Biochemist: The target is a bacterial type II toxin-antitoxin system toxin of the RelE/ParE family: MVGPGYEVEFRPEAQRDLAAQDKRVAQLVIDRIRWLAEHFDEIRPEPLRGRAWRGVFKLRAGAYRVLYTVSRERRIVSVHRVGHRKDIYRAG

The starting nanobody, numbered sequentially along its chain, is: QVQLVETGGGLVQPGGSLRLSCTASGFTFSGSLMTWYRQAPGKQRELVAVITSEGTPINYTDSVRGRFTISRDNTKNMVYLQMNSLKPEDTAVYYCNVLFRSSWGQGTQVTVSS

The two are predicted to dock like this:
């Protein structure tokens, strides 16, 4: 198995979100997710507020946000959505 | 256990083409973002290309854009890198991986020399 960092998986929506970004934003987001996965044991995840977002955390990447969940047992970060902070919290 | 085997490297002249292949096993390939990286002598490994699980490329390093094409075949658990218009600066060992995984296969050597 791999080393001490977390593995990352992307839900289909997150993959489409990434594919829709220009190259510079996609690279920024990819770099931030790499950092998260490598350092997850050392950080305090930032949870989203509200019942609709229970168990979901956010990662900041400049003006963009990554919404994710985590399984500590499996050591997996699951990326759900990627988007601009102005848009990513909207219902629908 | 995740296993990644790269093939298809070789010696080519500038302007030539190569097609690299990567066979993957030991994980859910069809749900993974797959990558190609390369490492030139004395340099750090750099990301070359990323492809979504559905086969959409989402990132190419600037130096290869327009010349390299990443693709995948989920029925065969394979990732490919078609490299055209090769230049001496493309000389490197090329590795495939799941995005963000830190363990690597042996890679495949690409040498572009006149």
């Amino acid at each position: 198995m791999v080393g001490p960092g977390y593995e990352v998986e992307f839900r289909p929506e997150a993959q489409r979100d990434l594919a829709a970004q220009d190259k510079r934003v996609a690279q920024l987001v990819i770099d931030r997710i790499r950092w998260l996965a490598e350092h997850f044991d050392e950080i305090r995840p930032e949870p989203l507020r509200g019942r609709a977002w229970r168990g979901v955390f956010k990662l900041r990447a400049g003006a963009y946000r990554v919404l994710y969940t985590v399984s500590r047992e499996r050591r997996i970060v699951s990326v759900h959505r990627v988007g601009h902070r102005k848009d990513i919290y909207r219902a629908g | 256990q995740v296993q990644l085997v790269e093939t298809g490297g070789g010696l080519v002249q500038p302007g030539g083409s190569l097609r690299l292949s990567c066979t993957a096993s030991g994980f859910t390939f069809s749900g993974s973002l797959m990558t190609w990286y390369r490492q030139a002598p004395g340099k750090q490994r750099e990301l070359v290309a990323v492809i979504t699980s559905e086969g959409t490329p989402i990132n190419y390093t600037d130096s290869v854009r327009g010349r390299f094409t990443i693709s995948r075949d989920n029925t065969k658990n394979m990732v490919y890198l078609q490299m055209n218009s090769l230049k001496p600066e493309d000389t490197a060992v090329y590795y495939c991986n799941v995005l963000f995984r830190s363990s690597w296969g042996q890679g495949t050597q690409v040498t572009v020399s006149s």

Structural biologist: Every structure and outcome here is computed, and none has been checked by experiment.

Biochemist: What does S32K/L33M/T52S do to the nanobody?

Structural biologist: It is predicted to stabilize the complex and becomes the working design. In CDR1, M33 lies against target F10 and Q15 as leucine did, while K32 makes no lasting contact. In CDR2, S52 still meets Q15. These unchanged contacts leave the gain unexplained.

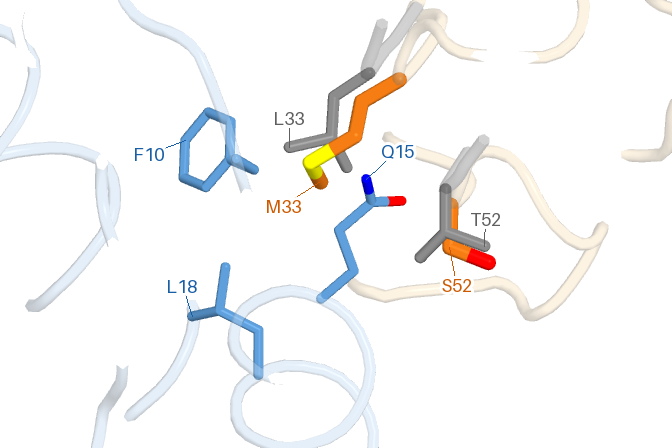
L33M and T52S near target F10, Q15 and L18, with old side chains gray, new ones orange and target residues blue. In every panel, a dashed line is a polar contact in that particular model; the text counts only contacts that most of the models share.

Biochemist: And S53N, in CDR2?

Structural biologist: The prediction is a less stable complex. Serine hydrogen-bonds to target Q15 through both backbone and side chain. Asparagine keeps the backbone bond but otherwise just rests against Q15, and binder M33 gains target L18.

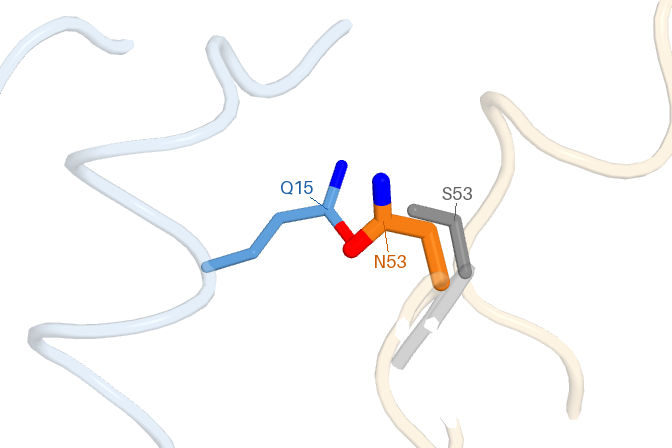
S53N beside target Q15.

Biochemist: How about S53V/P57V/L99R?

Structural biologist: Strong destabilization is predicted, with no reliable binding arrangement. Valine cannot make serine's side-chain bond to target Q15, and arginine puts charge where CDR3's L99 covered target F10. Either could contribute; binder P57 had no stable contact to lose.

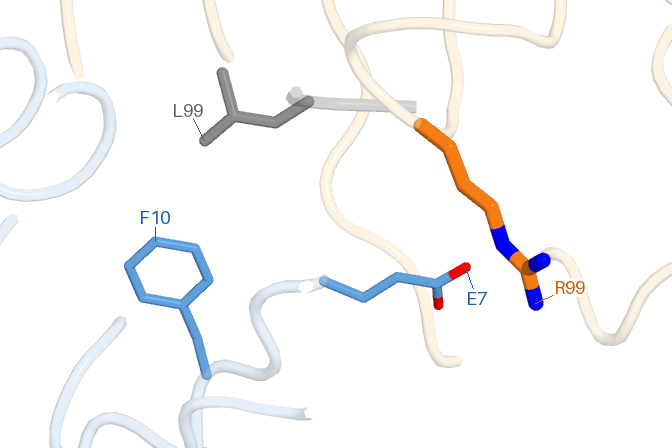
L99R overlaid on the earlier pose, near target E7 and F10.

Biochemist: What happens with S52H/E54Y/F100D?

Structural biologist: This is predicted to destabilize the complex severely, leaving the nanobody's placement uncertain. Binder E54 formed a salt bridge with target R16, and CDR3's F100 nestled among target V8, F10, I30, I33 and R34. Aspartate probably suits that largely hydrophobic patch poorly, though the changes, including the bulkier H52, cannot be separated.

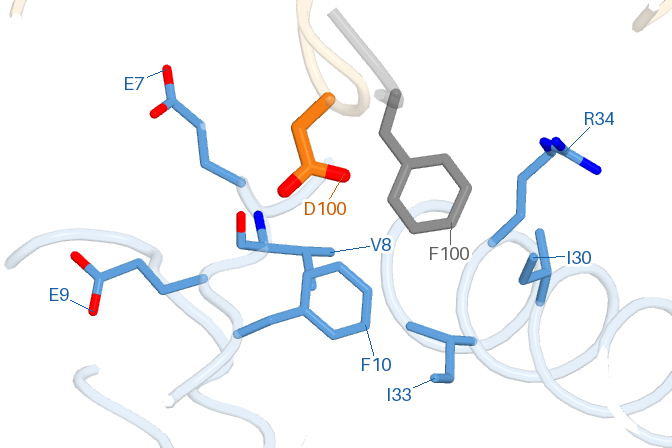
F100D overlaid on the earlier pose, among target V8, F10, I30, I33 and R34.

Biochemist: And P57F/I58T/L99I?

Structural biologist: Predicted stability falls sharply. The nanobody shifts, with F57 reaching target R16 and A19, and I99 adding target I30. However, T58 gives up isoleucine's contacts with target L18 and K23, binder N59 loses its hydrogen bond to target Q27, and binder F100 leaves target F10. The new packing apparently cannot compensate.

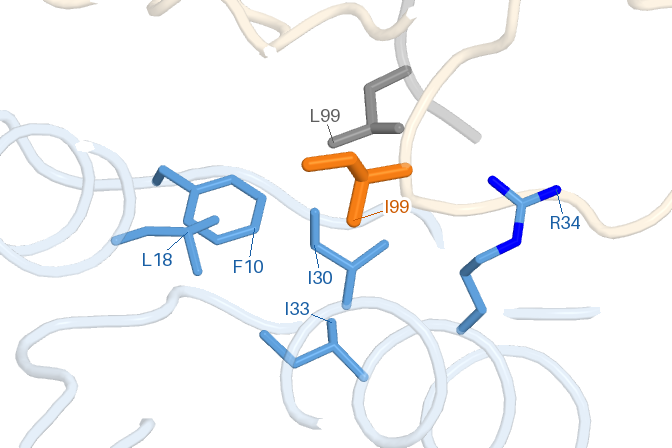
L99I near target F10 and I30.

Biochemist: What about S102R, in CDR3?

Structural biologist: Arginine is predicted to stabilize the complex, so it joins the working design. Serine had no persistent partner, whereas the longer side chain brushes target P4, G5 and E38. Positive charge near that glutamate may help, although the contacts are faint.

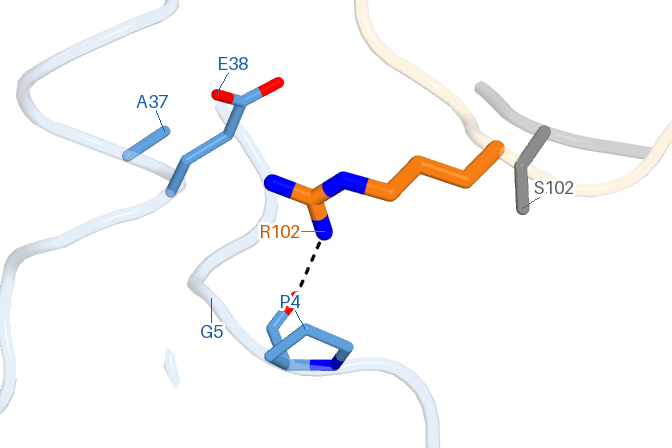
S102R near target P4, G5 and E38.

Biochemist: How does M33L/P57A/L99I fare?

Structural biologist: The complex is predicted to be much less stable. L33 retains target F10 and Q15, A57 loses proline's light touch on target K23, and I99 spreads onto target V8, I30 and R34. The nanobody shifts again, breaking N59's bond to target Q27 and drawing F100 off target I30. Both shifted variants contain L99I, so the branched isoleucine is a suspect, though never tested alone.

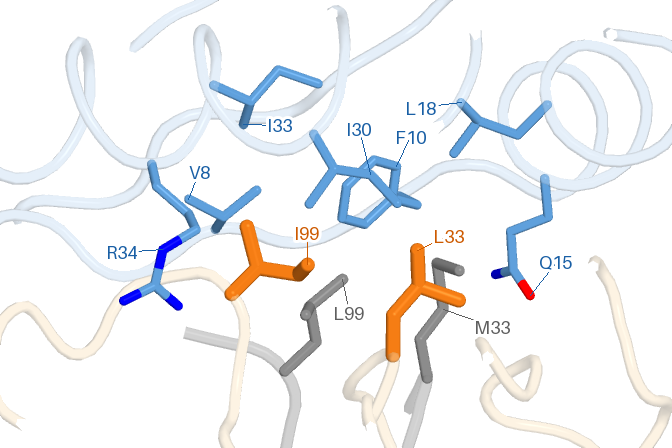
L99I and M33L near target V8, F10, Q15, I30 and R34.

Biochemist: And G31T/S53G/I58L?

Structural biologist: Predicted stability is essentially unchanged, and the working design stays. T31 gains a backbone hydrogen bond to target Q15, while G53 keeps only its backbone bond there. L58 still covers target L18 and A19 but loses the backbone bond to K23. Gains and losses may cancel.

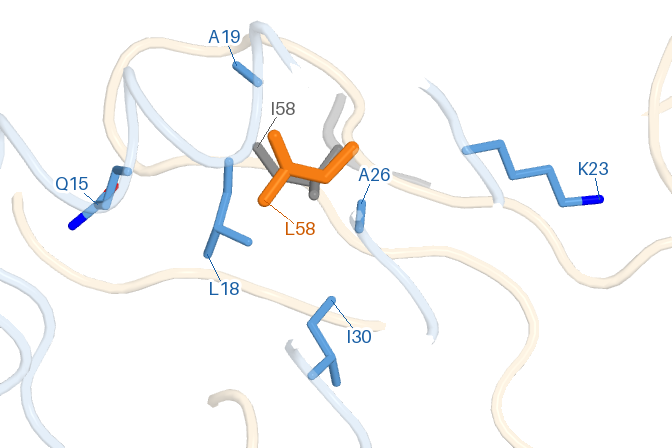
I58L near target L18, A19 and K23.

Biochemist: What comes of G31R/S52Y/S53L?

Structural biologist: They are predicted to destabilize the complex greatly, and no dependable arrangement emerges. These small binder residues all bordered target Q15, so enlarging them together may crowd it.

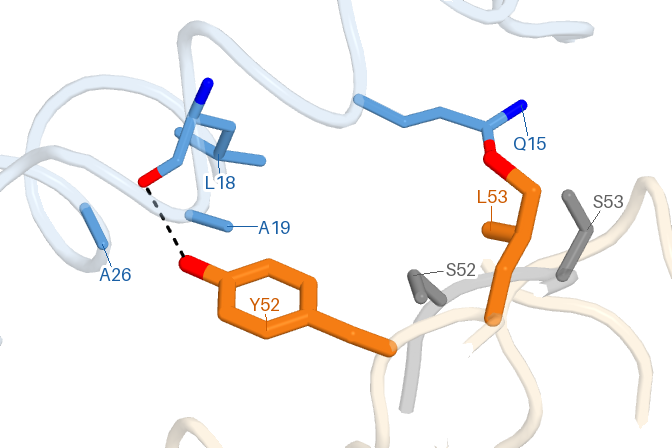
S52Y and S53L near target Q15, L18 and A19.

Biochemist: And K32R/M33F/N59D?

Structural biologist: Again, a large predicted loss of stability, with the placement unresolved. Binder K32 had no regular partner. A rigid ring may fit less well than methionine against target F10 and Q15, and aspartate may disturb the bond from binder position 59 to target Q27.

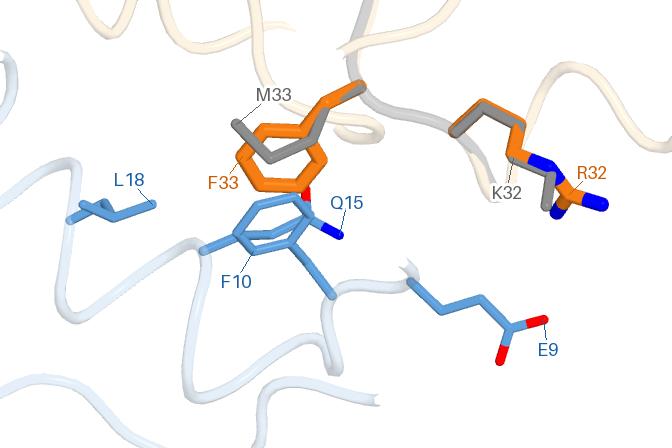
M33F and K32R overlaid on the earlier pose, near target F10 and Q15.

Biochemist: What does S53N do now that R102 is present?

Structural biologist: Here it is predicted to destabilize the complex strongly. Asparagine touches target Q15 and makes a side-chain hydrogen bond, but the backbone bond disappears. That loss might explain the larger penalty this time.

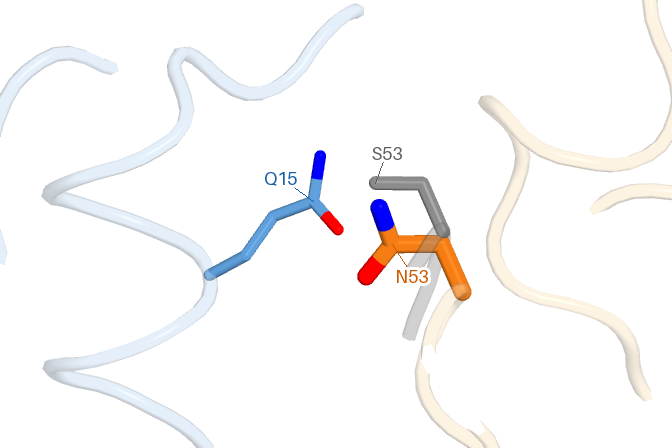
S53N next to target Q15.

Biochemist: How about V50P/S53A/I58Y?

Structural biologist: A far less stable complex is predicted. P50 sits closer against target I30, A53 keeps only the backbone bond to target Q15, and Y58 trades a bond with target K23 for one to Q15's backbone. The contacts hardly explain so large a drop; proline might strain the strand entering CDR2.

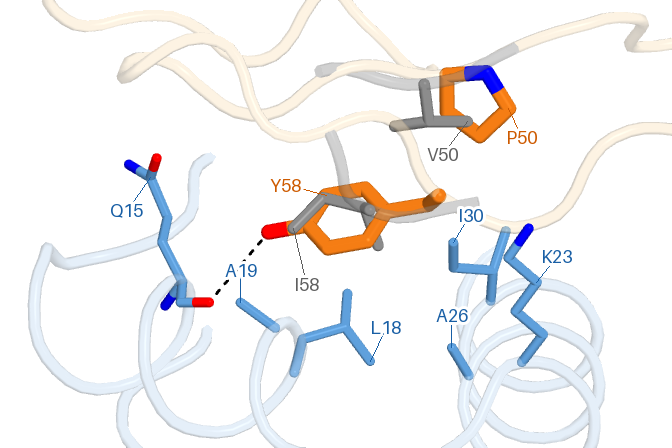
I58Y and V50P near target Q15, L18, A19 and I30.

Biochemist: And S53Y/E54R/T56E?

Structural biologist: Together they are predicted to stabilize the complex, and all enter the working design. Y53 keeps the backbone bond to target Q15, lies against P12 and Q15, and hydrogen-bonds to R16. R54 gives up the salt bridge and rests on target R16 despite their like charges, while E56 settles onto target A19. Binder G31 also gains a bond to target Q15, and binder R102 bonds to the backbone of target G5 and Y6. The broader contact plausibly outweighs the repulsion.

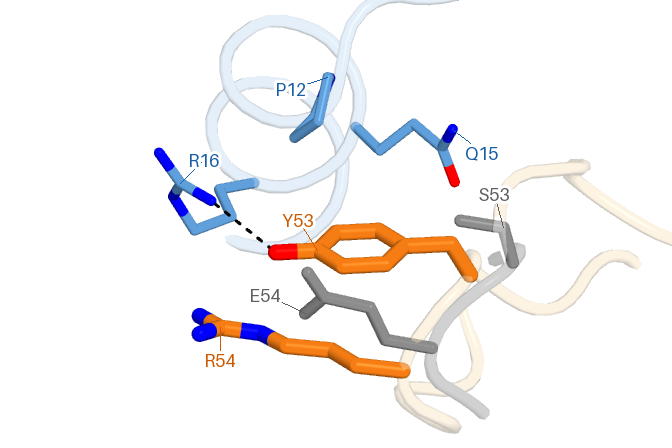
S53Y and E54R near target P12, Q15 and R16.

Biochemist: What about Y53F/R54L/F100W?

Structural biologist: Predicted stability drops steeply, and the nanobody finds no convincing position. F53 lacks the hydroxyl that likely bonded to target R16, L54 removes arginine's reach, and tryptophan may be too large for F100's site.

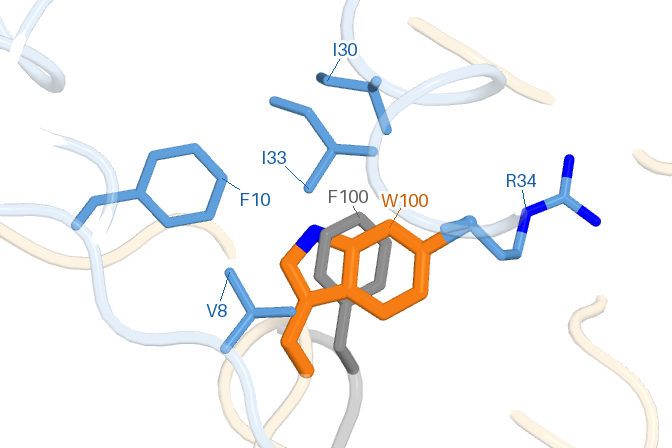
F100W among target V8, F10, I30, I33 and R34.

Biochemist: And G31L/F100L/R102W?

Structural biologist: These too are predicted to destabilize the complex heavily, without a trustworthy arrangement. L31 adds bulk beside target Q15, L100 removes the aromatic ring, and W102 cannot reproduce the salt bridge that arginine now makes with target E7.

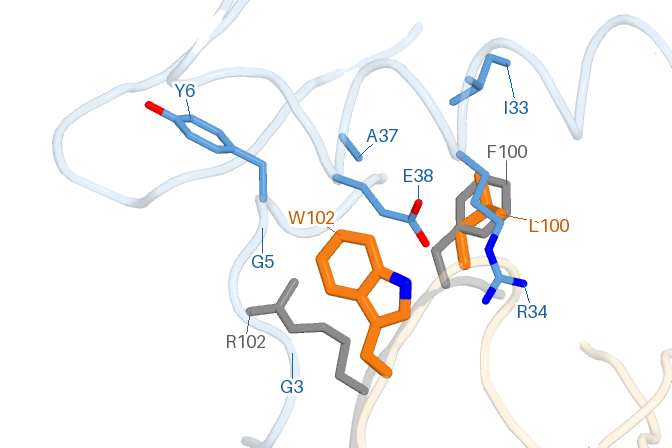
F100L and R102W near target G5, Y6, I33 and R34.

Biochemist: What if R54E restores the original glutamate?

Structural biologist: That is predicted to destabilize the complex markedly. The salt bridge does not return, and E54 only grazes target Q15 and R16. Binder G31 loses its bond to Q15, and binder R102 its bonds to target G5 and Y6. With Y53 and E56 present, arginine apparently supports the wider fit in a way glutamate cannot.

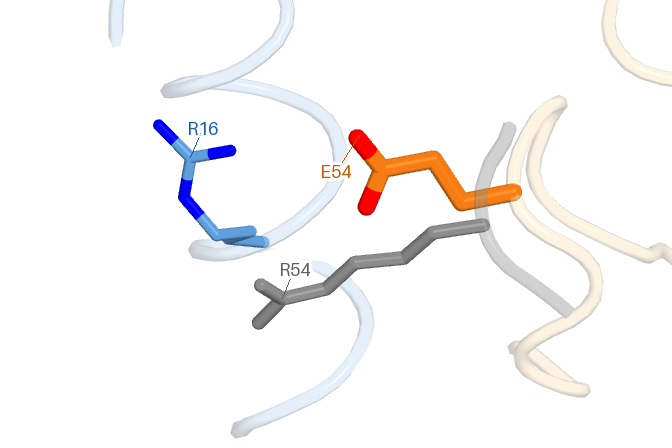
R54E beside target R16.

Biochemist: And G31L/F100I/R102L?

Structural biologist: The predicted result is a much less stable complex. L31 keeps the backbone bond to target Q15, but I100 misses target I30, which binder L99 picks up. L102 still touches target G5 while losing the backbone bonds and the E7 salt bridge. Both CDR3 changes probably contribute.

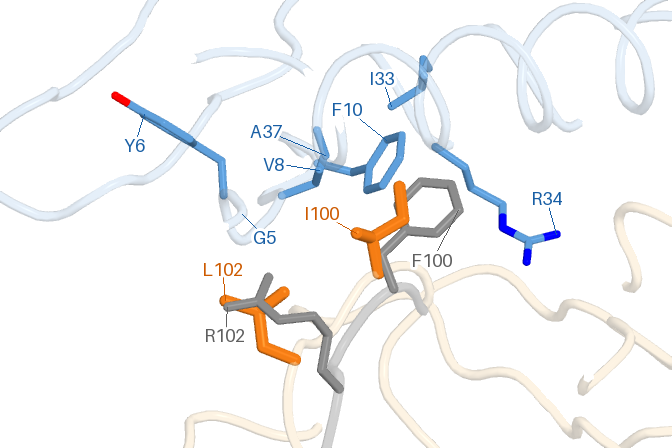
F100I and R102L near target G5, Y6, V8, F10, I33 and R34.

Biochemist: Which design comes out best?

Structural biologist: The one carrying S32K/L33M/T52S/S53Y/E54R/T56E/S102R, which is predicted with a confident interface and a far more stable complex than the start: QVQLVETGGGLVQPGGSLRLSCTASGFTFSGKMMTWYRQAPGKQRELVAVISYRGEPINYTDSVRGRFTISRDNTKNMVYLQMNSLKPEDTAVYYCNVLFRRSWGQGTQVTVSS

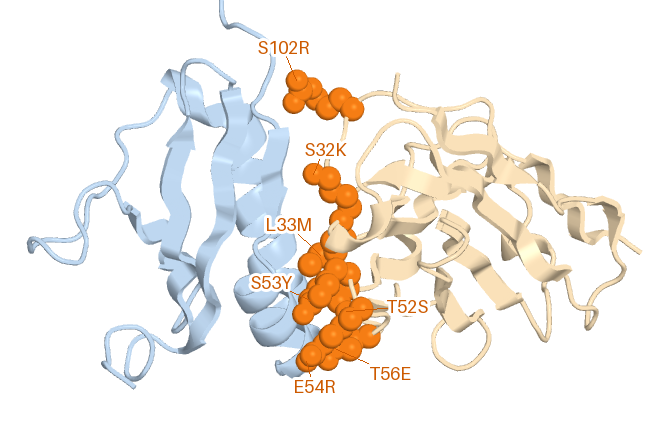
The final complex, with the target pale blue, the binder pale orange and changed side chains as orange spheres.

Biochemist: So what does this target want from a binder?

Structural biologist: The predictions favor hydrophobic cover around target F10, supplied by binder M33, L99 and F100, whose ring also reaches target V8, I30, I33 and R34. Beside it, they favor a long, positive side chain at binder position 102 for target E7 and the G5 and Y6 backbone.

Along the target's helices, they favor binder Y53 with R54 and E56 against P12, Q15, R16 and A19, an aliphatic residue at 58 over L18 and A19, and N59 bonding to Q27. The backbones of binder residues 31 and 53 hold target Q15.

They disfavor asparagine at binder position 53 and, alongside Y53 and E56, glutamate at 54. Replacing L99 or F100, or enlarging position 52, also looks best avoided, although those changes always came with others.